Scientist: The target is a bacterial four helix bundle protein.

Target sequence: MNQQQNPKESDWKQFRKMVPGLRERYLEETIPYIQDVLNDKNRTPTQRFWDTYKKMEKTGRILEDCLDGHSRSKMEMYMSLMFRYGLLKDEDLKHFSEELQDNLQRIRGFWER

Starting binder sequence: NKKVKKMFKKIVKKVKKDVKKLRKKYEKSDDKDEDALEEFKEKIRVAFEFYAVKLIQESNELGVSPEKMDELLDKLFELRDEALSQ

Co-folded model of the target and the binder:
Amino acid sequence: MNQQQNPKESDWKQFRKMVPGLRERYLEETIPYIQDVLNDKNRTPTQRFWDTYKKMEKTGRILEDCLDGHSRSKMEMYMSLMFRYGLLKDEDLKHFSEELQDNLQRIRGFWER
Amino acid sequence: NKKVKKMFKKIVKKVKKDVKKLRKKYEKSDDKDEDALEEFKEKIRVAFEFYAVKLIQESNELGVSPEKMDELLDKLFELRDEALSQ
């Protein structure tokens, strides 16, 4: 569906300002789980290497899907995905317009179905 | 409302097309281990996430009530669950 709805300028500016911090916070939270796989004594050395590789690749795809090459017209789609994956948290939403907060919160109720 | 029904049918048509494309790509892949299956399912979830955002945006444009919007979202996510169960 081709929709050319741009976000409010204040929401767009806020989003762009937050992105570097969201990336770093997500990585800080995720790296320990990658380390757990790498250090898992219940895995063979072959399993530790390739499972770690796959975990890092999955993390990289999430970063690319959420944070890479942002389009202003798709900002809300990226934010919804970031919210579902945990890159964007409830406290982060308080910095955005009420309309944007309402839209994102509406979708969240359906994830838990 | 005729406009709302047309909008929703268009969204459903597009998401079904995208899911069919994802499924075809998965079924033709060489390696179908558990990780590949979960990646395929996640791509389906992402597709429905994006169309849920589009549904909300177009519903707001048409002045759809919150109750009707939730009803349409219910139907969209039922389709997601059906797609994931296949």

Colleague: All structures and binding effects here are model predictions, so experiments might show something different.

Scientist: The first round is Y51→Q, in the binder's second helix. What does the tyrosine touch?

Colleague: Nothing on the target with any consistency, and predicted affinity is about the same after the substitution. Glutamine finds no lasting partner either, which probably explains the indifference. The starting design remains the running best.

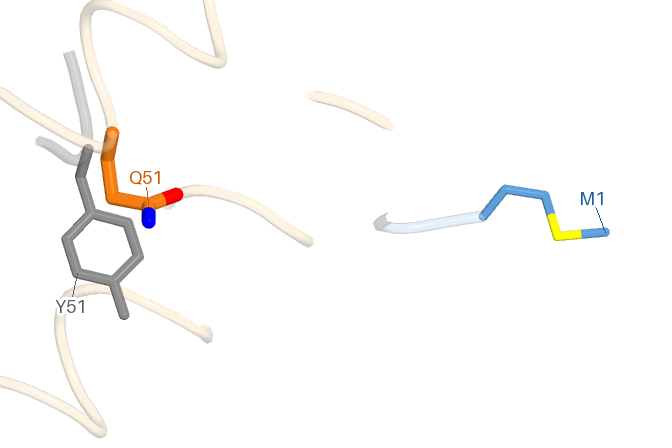
Y51→Q near target M1, with the old side chain in gray, the new one in orange and target residues in blue. In every panel, a dashed line is a polar contact in that particular model; some don't hold up in repeat predictions, and the text doesn't count them.

Scientist: What about E49→D, in the same helix?

Colleague: The glutamate lies against target S80 and R84, hydrogen-bonding to the serine and forming a salt bridge with the arginine. Computed binding goes down. Aspartate keeps the bridge and hydrogen-bonds to target W111, but seems too short to preserve the packing or the bond to S80.

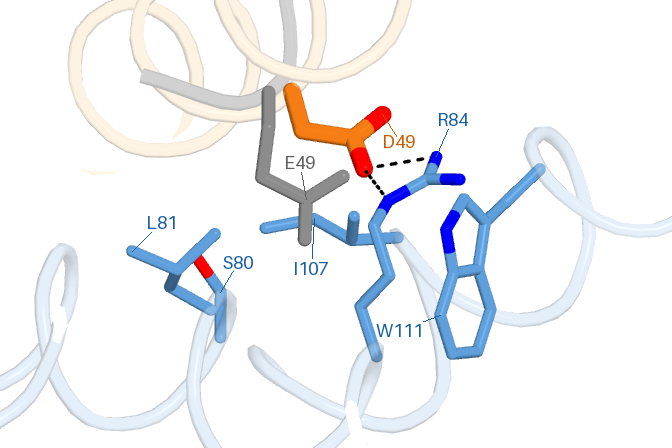
E49→D among target S80, R84 and W111.

Scientist: And D70→E, in the third helix, where the aspartate pairs with target R106 and rests against F110?

Colleague: It underperforms in silico. Glutamate bridges to both R106 and R113 of the target, but binder positions 70 and 74 lose contact with F110, while A52 gains it. The added charge pairing may not repay that rearrangement around the ring.

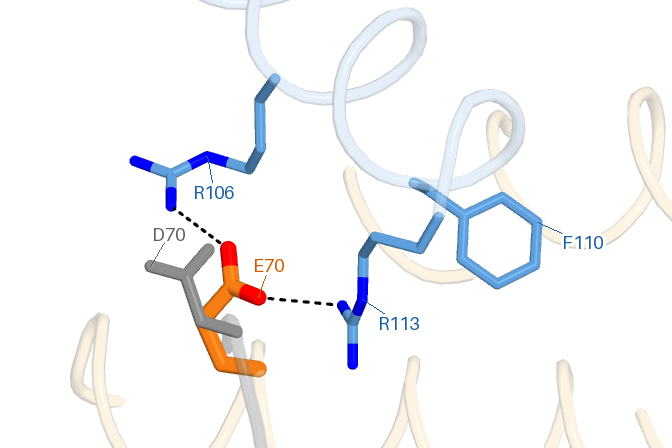
D70→E with target R106, F110 and R113.

Scientist: How does E49→G fare, removing the side chain that meets target S80 and R84?

Colleague: Predicted affinity rises, and this becomes the running best. Glycine only grazes target F110 and W111, but binder F48, A52 and L76 now gather against F110. Binder D74 leaves that ring, and binder E39 loses its salt bridge to target R61. Having no side chain here probably lets the helices settle closer around F110, whereas aspartate still takes up room.

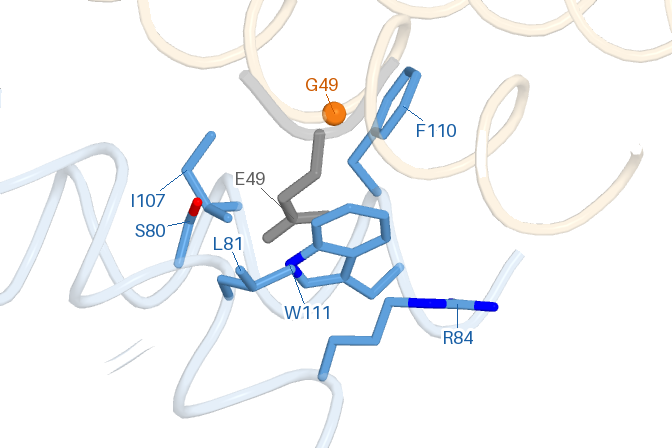
E49→G with target S80, R84, F110 and W111.

Scientist: Next is K54→L + F77→A. Binder K54 leans on target M77, and binder F77 on target F110 and R113.

Colleague: The pair is predicted to boost binding and joins G49 in the running best. Leucine touches target M77 and N2, while alanine retains the phenylalanine's partners. Binder D70 gains a salt bridge to R113, and binder R80 hydrogen-bonds to the backbone of target F110 and R113. Leucine plausibly suits the greasy methionine, and alanine may allow a closer approach, but their contributions cannot be separated.

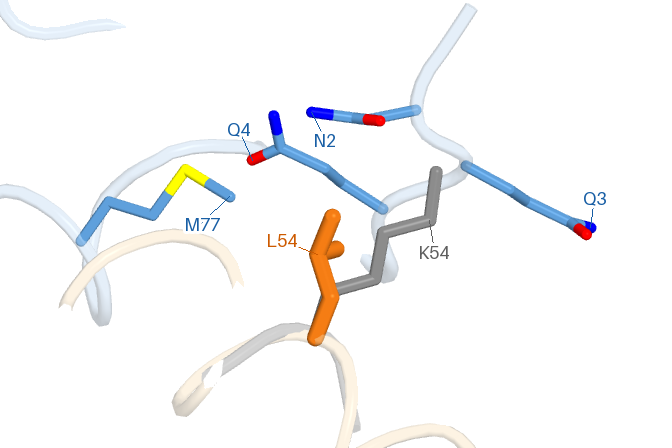
K54→L beside target N2 and M77.

Scientist: What happens with E42→L?

Colleague: Binder E42 forms a salt bridge with target R84, and both hydrogen-bonds to and nestles against target Y85. The substitution is predicted to destabilize the complex. Leucine scarcely reaches either residue, and binder R45 slips off R84. This site seems to need a polar partner for the arginine's charge and the tyrosine's hydroxyl.

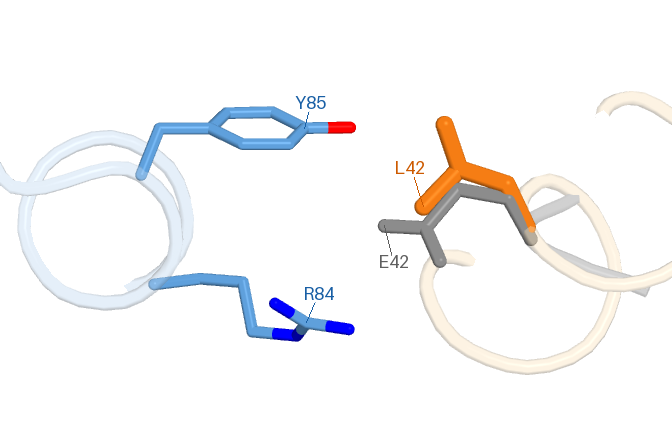
E42→L facing target R84 and Y85.

Scientist: Take V53→K + L54→F. The valine sits among target E76, M77 and I107, and the leucine against N2 and M77.

Colleague: Computed binding drops. Lysine gains a salt bridge to target E76 and a hydrogen bond to Q4, but phenylalanine merely brushes Q3. Neither holds on to M77, and binder I56 parts from target N103 and I107. Lost hydrophobic packing is a likely cause, though either substitution could be responsible.

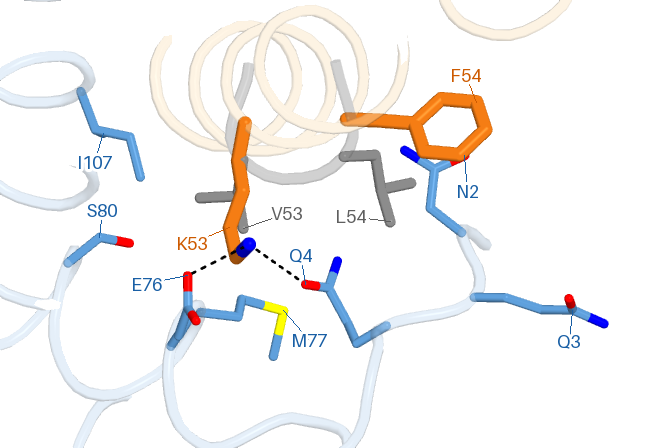
V53→K + L54→F around target Q3, Q4, E76, M77 and I107.

Scientist: And L73→A, trimming a binder side chain that lies against target R106 and F110?

Colleague: Predicted affinity hardly moves, so the running best keeps leucine. Alanine has only glancing contact with F110 and R113, and binder R80 loses its bond to the F110 backbone. Perhaps the other binder residues around that ring are enough.

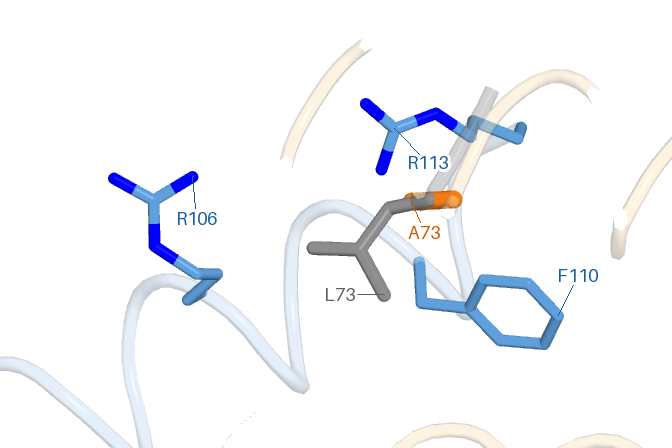
L73→A near target R106, F110 and R113.

Scientist: What of Q57→T + R80→W? Binder Q57 hydrogen-bonds to target E76, and binder R80 to the backbone of F110 and R113.

Colleague: Together they are predicted to diminish binding. Threonine hardly reaches E76, and tryptophan trades the backbone bonds for packing against target F110 and W111. Binder R45 gains a backbone hydrogen bond with W111, but binder D70 and A77 lose R113. The new contacts apparently fail to cover those losses, with neither substitution singled out.

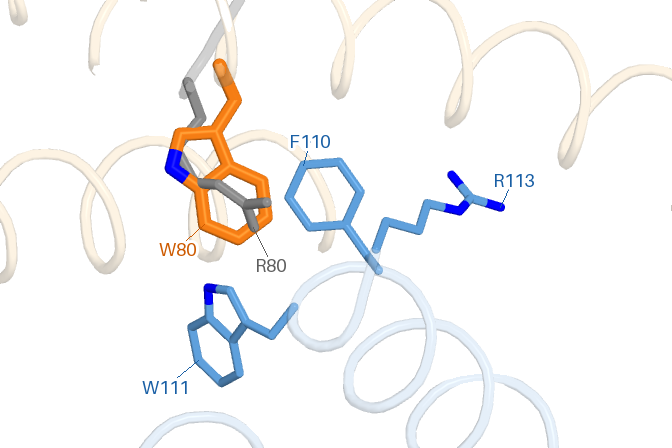
R80→W with target F110, W111 and R113.

Scientist: How about N60→E, where the asparagine hydrogen-bonds to target N103?

Colleague: Computed binding stays about level, and the substitution is not kept. Glutamate preserves the hydrogen bond but brings its negative charge close to target E99. Any repulsion appears to be tolerated.

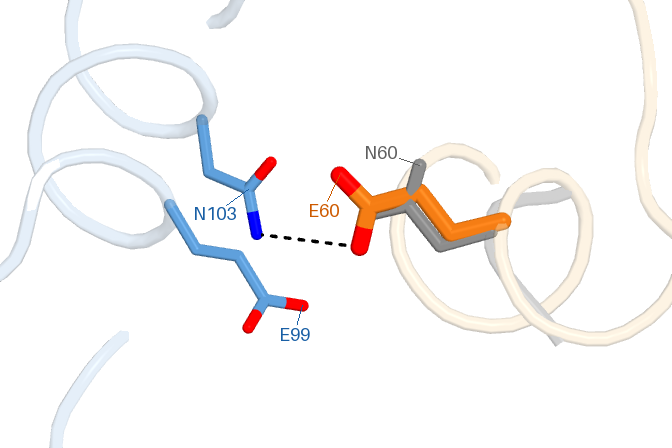
N60→E near target E99 and N103.

Scientist: Now V46→M + G49→V. Binder V46 touches target L81, while G49 just skims S80, I107, F110 and W111.

Colleague: Predicted affinity falls sharply. Methionine reaches target D65 as well as L81, and the new valine meets W111. However, binder D35 loses its salt bridge to target K54, binder E42 its packing with Y85, and binder R45 shifts from R84 to W111. The added bulk may wedge this stretch of helix away. That fits the earlier preference for glycine, although methionine could share the blame.

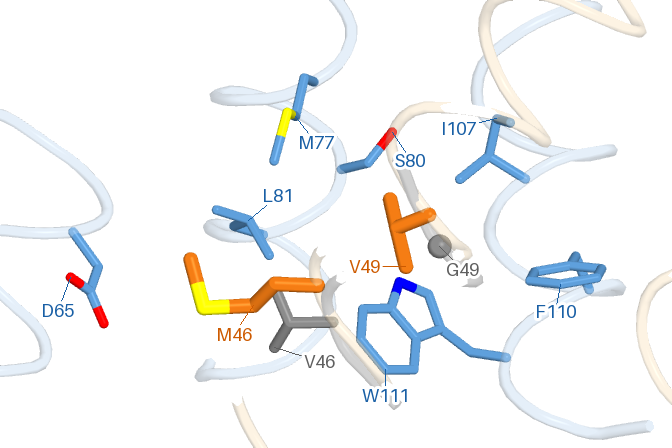
V46→M + G49→V with target D65, L81 and W111.

Scientist: What does I56→V do, given that the isoleucine contacts target N103, R106 and I107?

Colleague: It performs much like the running best in silico, and isoleucine stays. Valine reaches the same residues, so the missing methyl group seems to matter little.

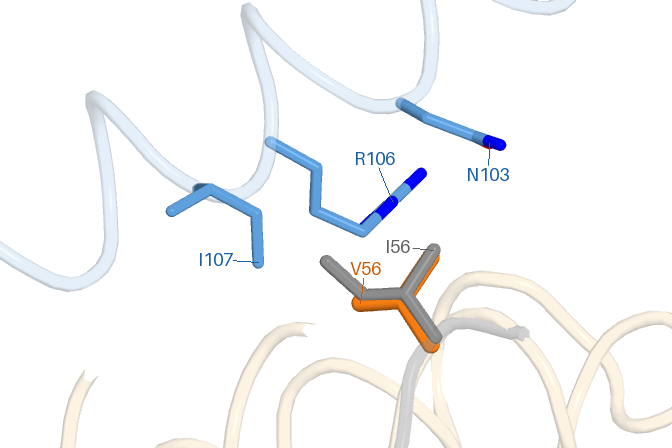
I56→V against target N103, R106 and I107.

Scientist: Consider D74→Y + R80→H. Binder D74 has a salt bridge to target R113, and binder R80 bonds to the backbone there and at F110.

Colleague: This pair underperforms in silico. Tyrosine has no stable partner, and histidine is only loosely in touch with F110 and R113. Binder D81 and the A77 backbone pick up R113, but binder D70 loses it and L73 leaves F110. The reshuffled contacts presumably hold this end of the target less well, through either substitution or both.

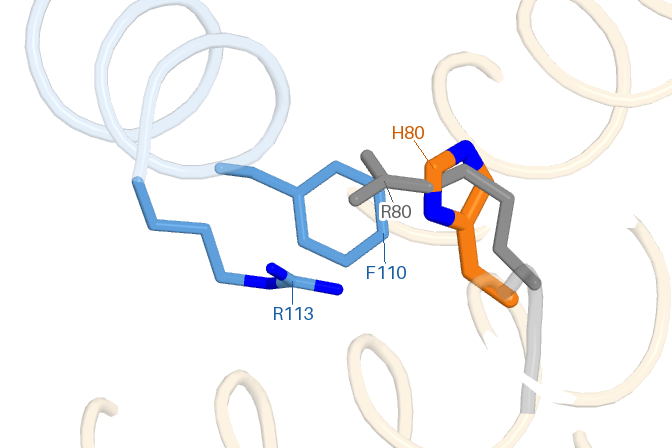
R80→H beside target F110 and R113.

Scientist: And E42→S + A77→E? Binder E42 engages target R84 and Y85, and binder A77 sits against F110 and R113.

Colleague: Computed binding goes down steeply. Serine gives up the salt bridge and hydrogen bond, barely reaching Y85, while the new glutamate touches R113 but loses F110. Weakening separate patches at once may explain the size of the drop.

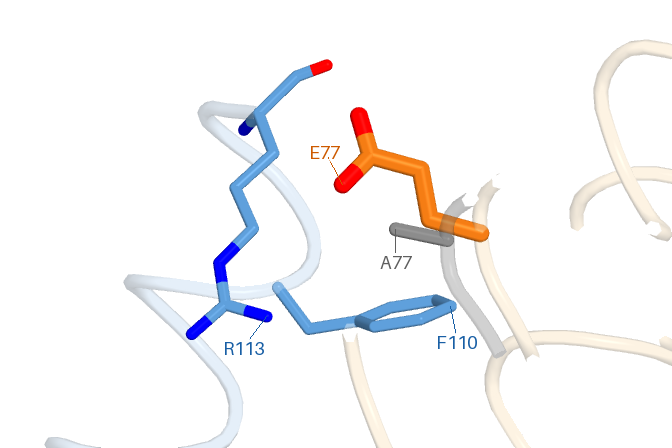
A77→E with target F110 and R113.

Scientist: What about D35→G + A77→E? Binder D35 pairs with target K54, and A77 again starts against F110 and R113.

Colleague: The combination is predicted to destabilize the complex. Glycine makes no lasting contact. Glutamate now forms a salt bridge with R113, but binder D70 loses its own, and binder positions 73 and 77 both lose F110. A charged side chain may fit poorly beside that ring, though A77→E never appears alone.

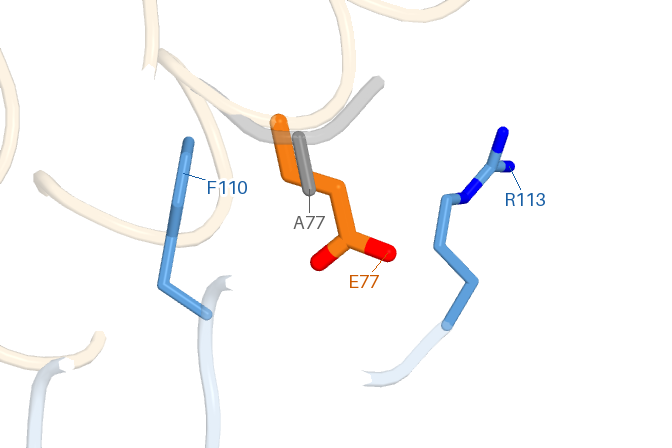
A77→E shown beside target F110 and R113.

Scientist: How does P66→Y compare, at a third-helix position that only brushes target R106?

Colleague: Predicted affinity is essentially unchanged, and proline is retained. Tyrosine lies against R106, while binder R80 loses its bond to the F110 backbone. The effects may cancel, or both may be small.

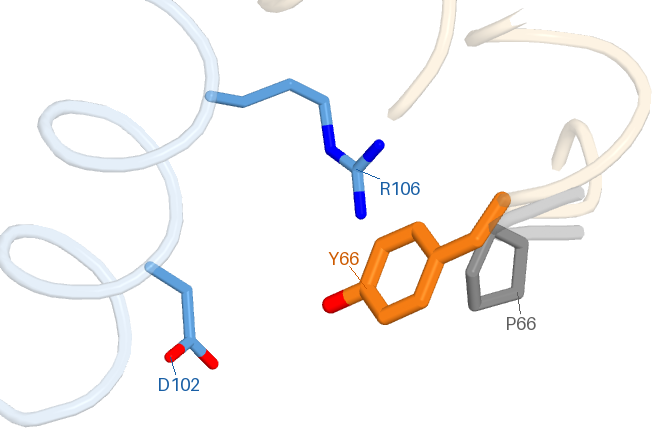
P66→Y near target D102 and R106.

Scientist: Then F50→I + E58→A. Binder F50 spans target M77 and L81, and E58 has no regular partner.

Colleague: Computed binding is about the same, so neither is carried forward. Isoleucine keeps M77 but loses L81, and alanine stays out of contact. In this pairing, at least, a smaller hydrophobic residue seems sufficient at binder position 50.

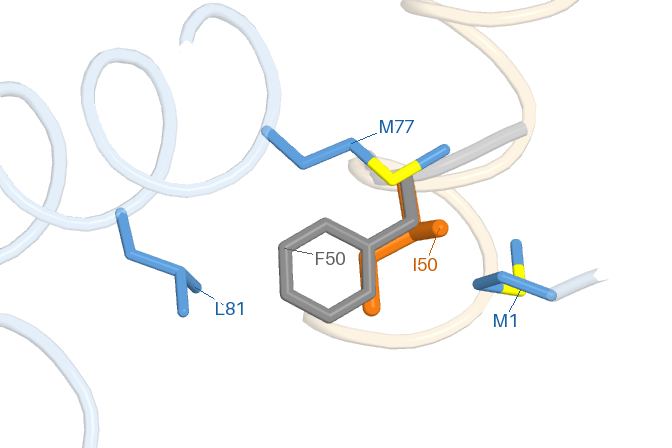
F50→I with target M77 and L81.

Scientist: What comes of M69→L + E78→A? Binder M69 rests against target R106, while E78 holds nothing on the target.

Colleague: The pair is predicted to leave binding much as it is, and the running best stands. Leucine takes over the contact with R106, although binder L73 loses its own, and alanine gains none. Either nonpolar side chain can presumably cover the arginine's hydrocarbon stem.

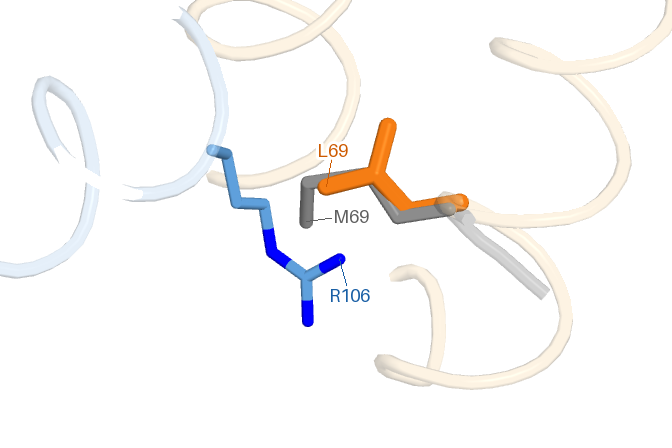
M69→L against target R106.

Scientist: And E61→Q, where the binder's glutamate lies along target Q5 and hydrogen-bonds to it?

Colleague: It roughly ties with the running best in silico and is not adopted. Glutamine loses the packing but keeps the hydrogen bond, suggesting that this contact needs no charge.

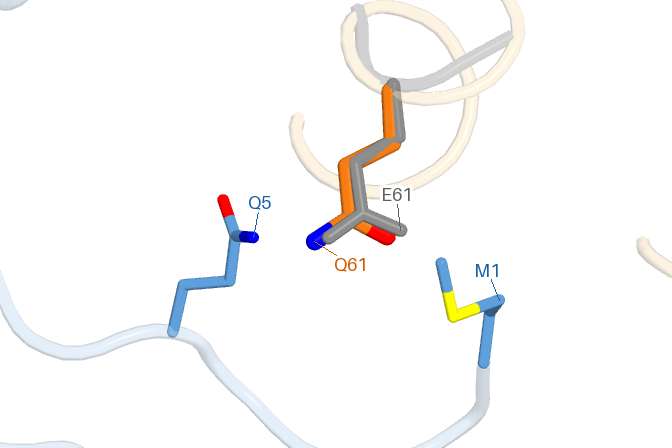
E61→Q near target M1 and Q5.

Scientist: Which design is best overall?

Colleague: The one carrying E49→G + K54→L + F77→A. It far outperforms the starting design in silico, and its interface is predicted with confidence.

Its sequence is: NKKVKKMFKKIVKKVKKDVKKLRKKYEKSDDKDEDALEEFKEKIRVAFGFYAVLLIQESNELGVSPEKMDELLDKLAELRDEALSQ

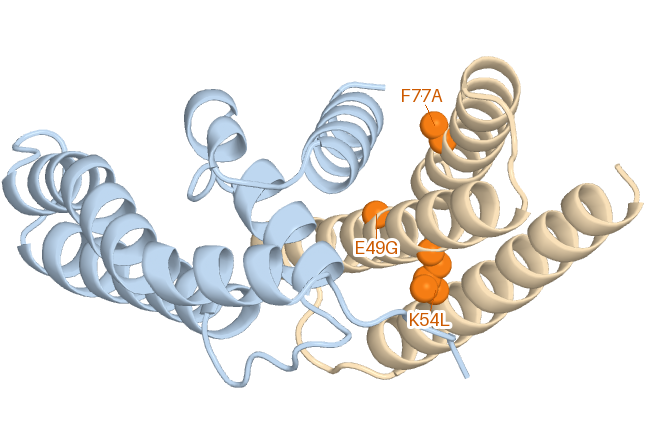
The whole final complex, with the target in pale blue, the binder in pale orange and side chains that differ from the start as orange spheres.

Scientist: So what does this target want from a binder?

Colleague: The predictions favor a close, largely nonpolar fit. Binder F48, A52, L73, L76 and A77 surround target F110, apparently helped by glycine at 49. Binder V46, F50, V53, L54 and I56 cover the surface formed by target M77, L81 and I107. Smaller nonpolar side chains are tolerated at binder positions 50, 56 and 73.

Around that core, they favor glutamate at binder position 42 for target R84 and Y85, and aspartate at 70 for R106 and R113. The best design also pairs binder D35 with target K54, Q57 with E76, D74 with R113, and R80 with the target backbone, though these are only ever replaced in combinations. Binder positions 51, 60, 61, 66 and 69 look more permissive.

The predictions argue against losing the acid at binder position 42, lengthening it at 70, or putting an acid at 49. Less certainly, they discourage extra bulk at 46 and 49, and charge at 53 or 77. A new salt bridge does not improve predicted binding in the variants where it comes at the expense of packing against target M77 or F110.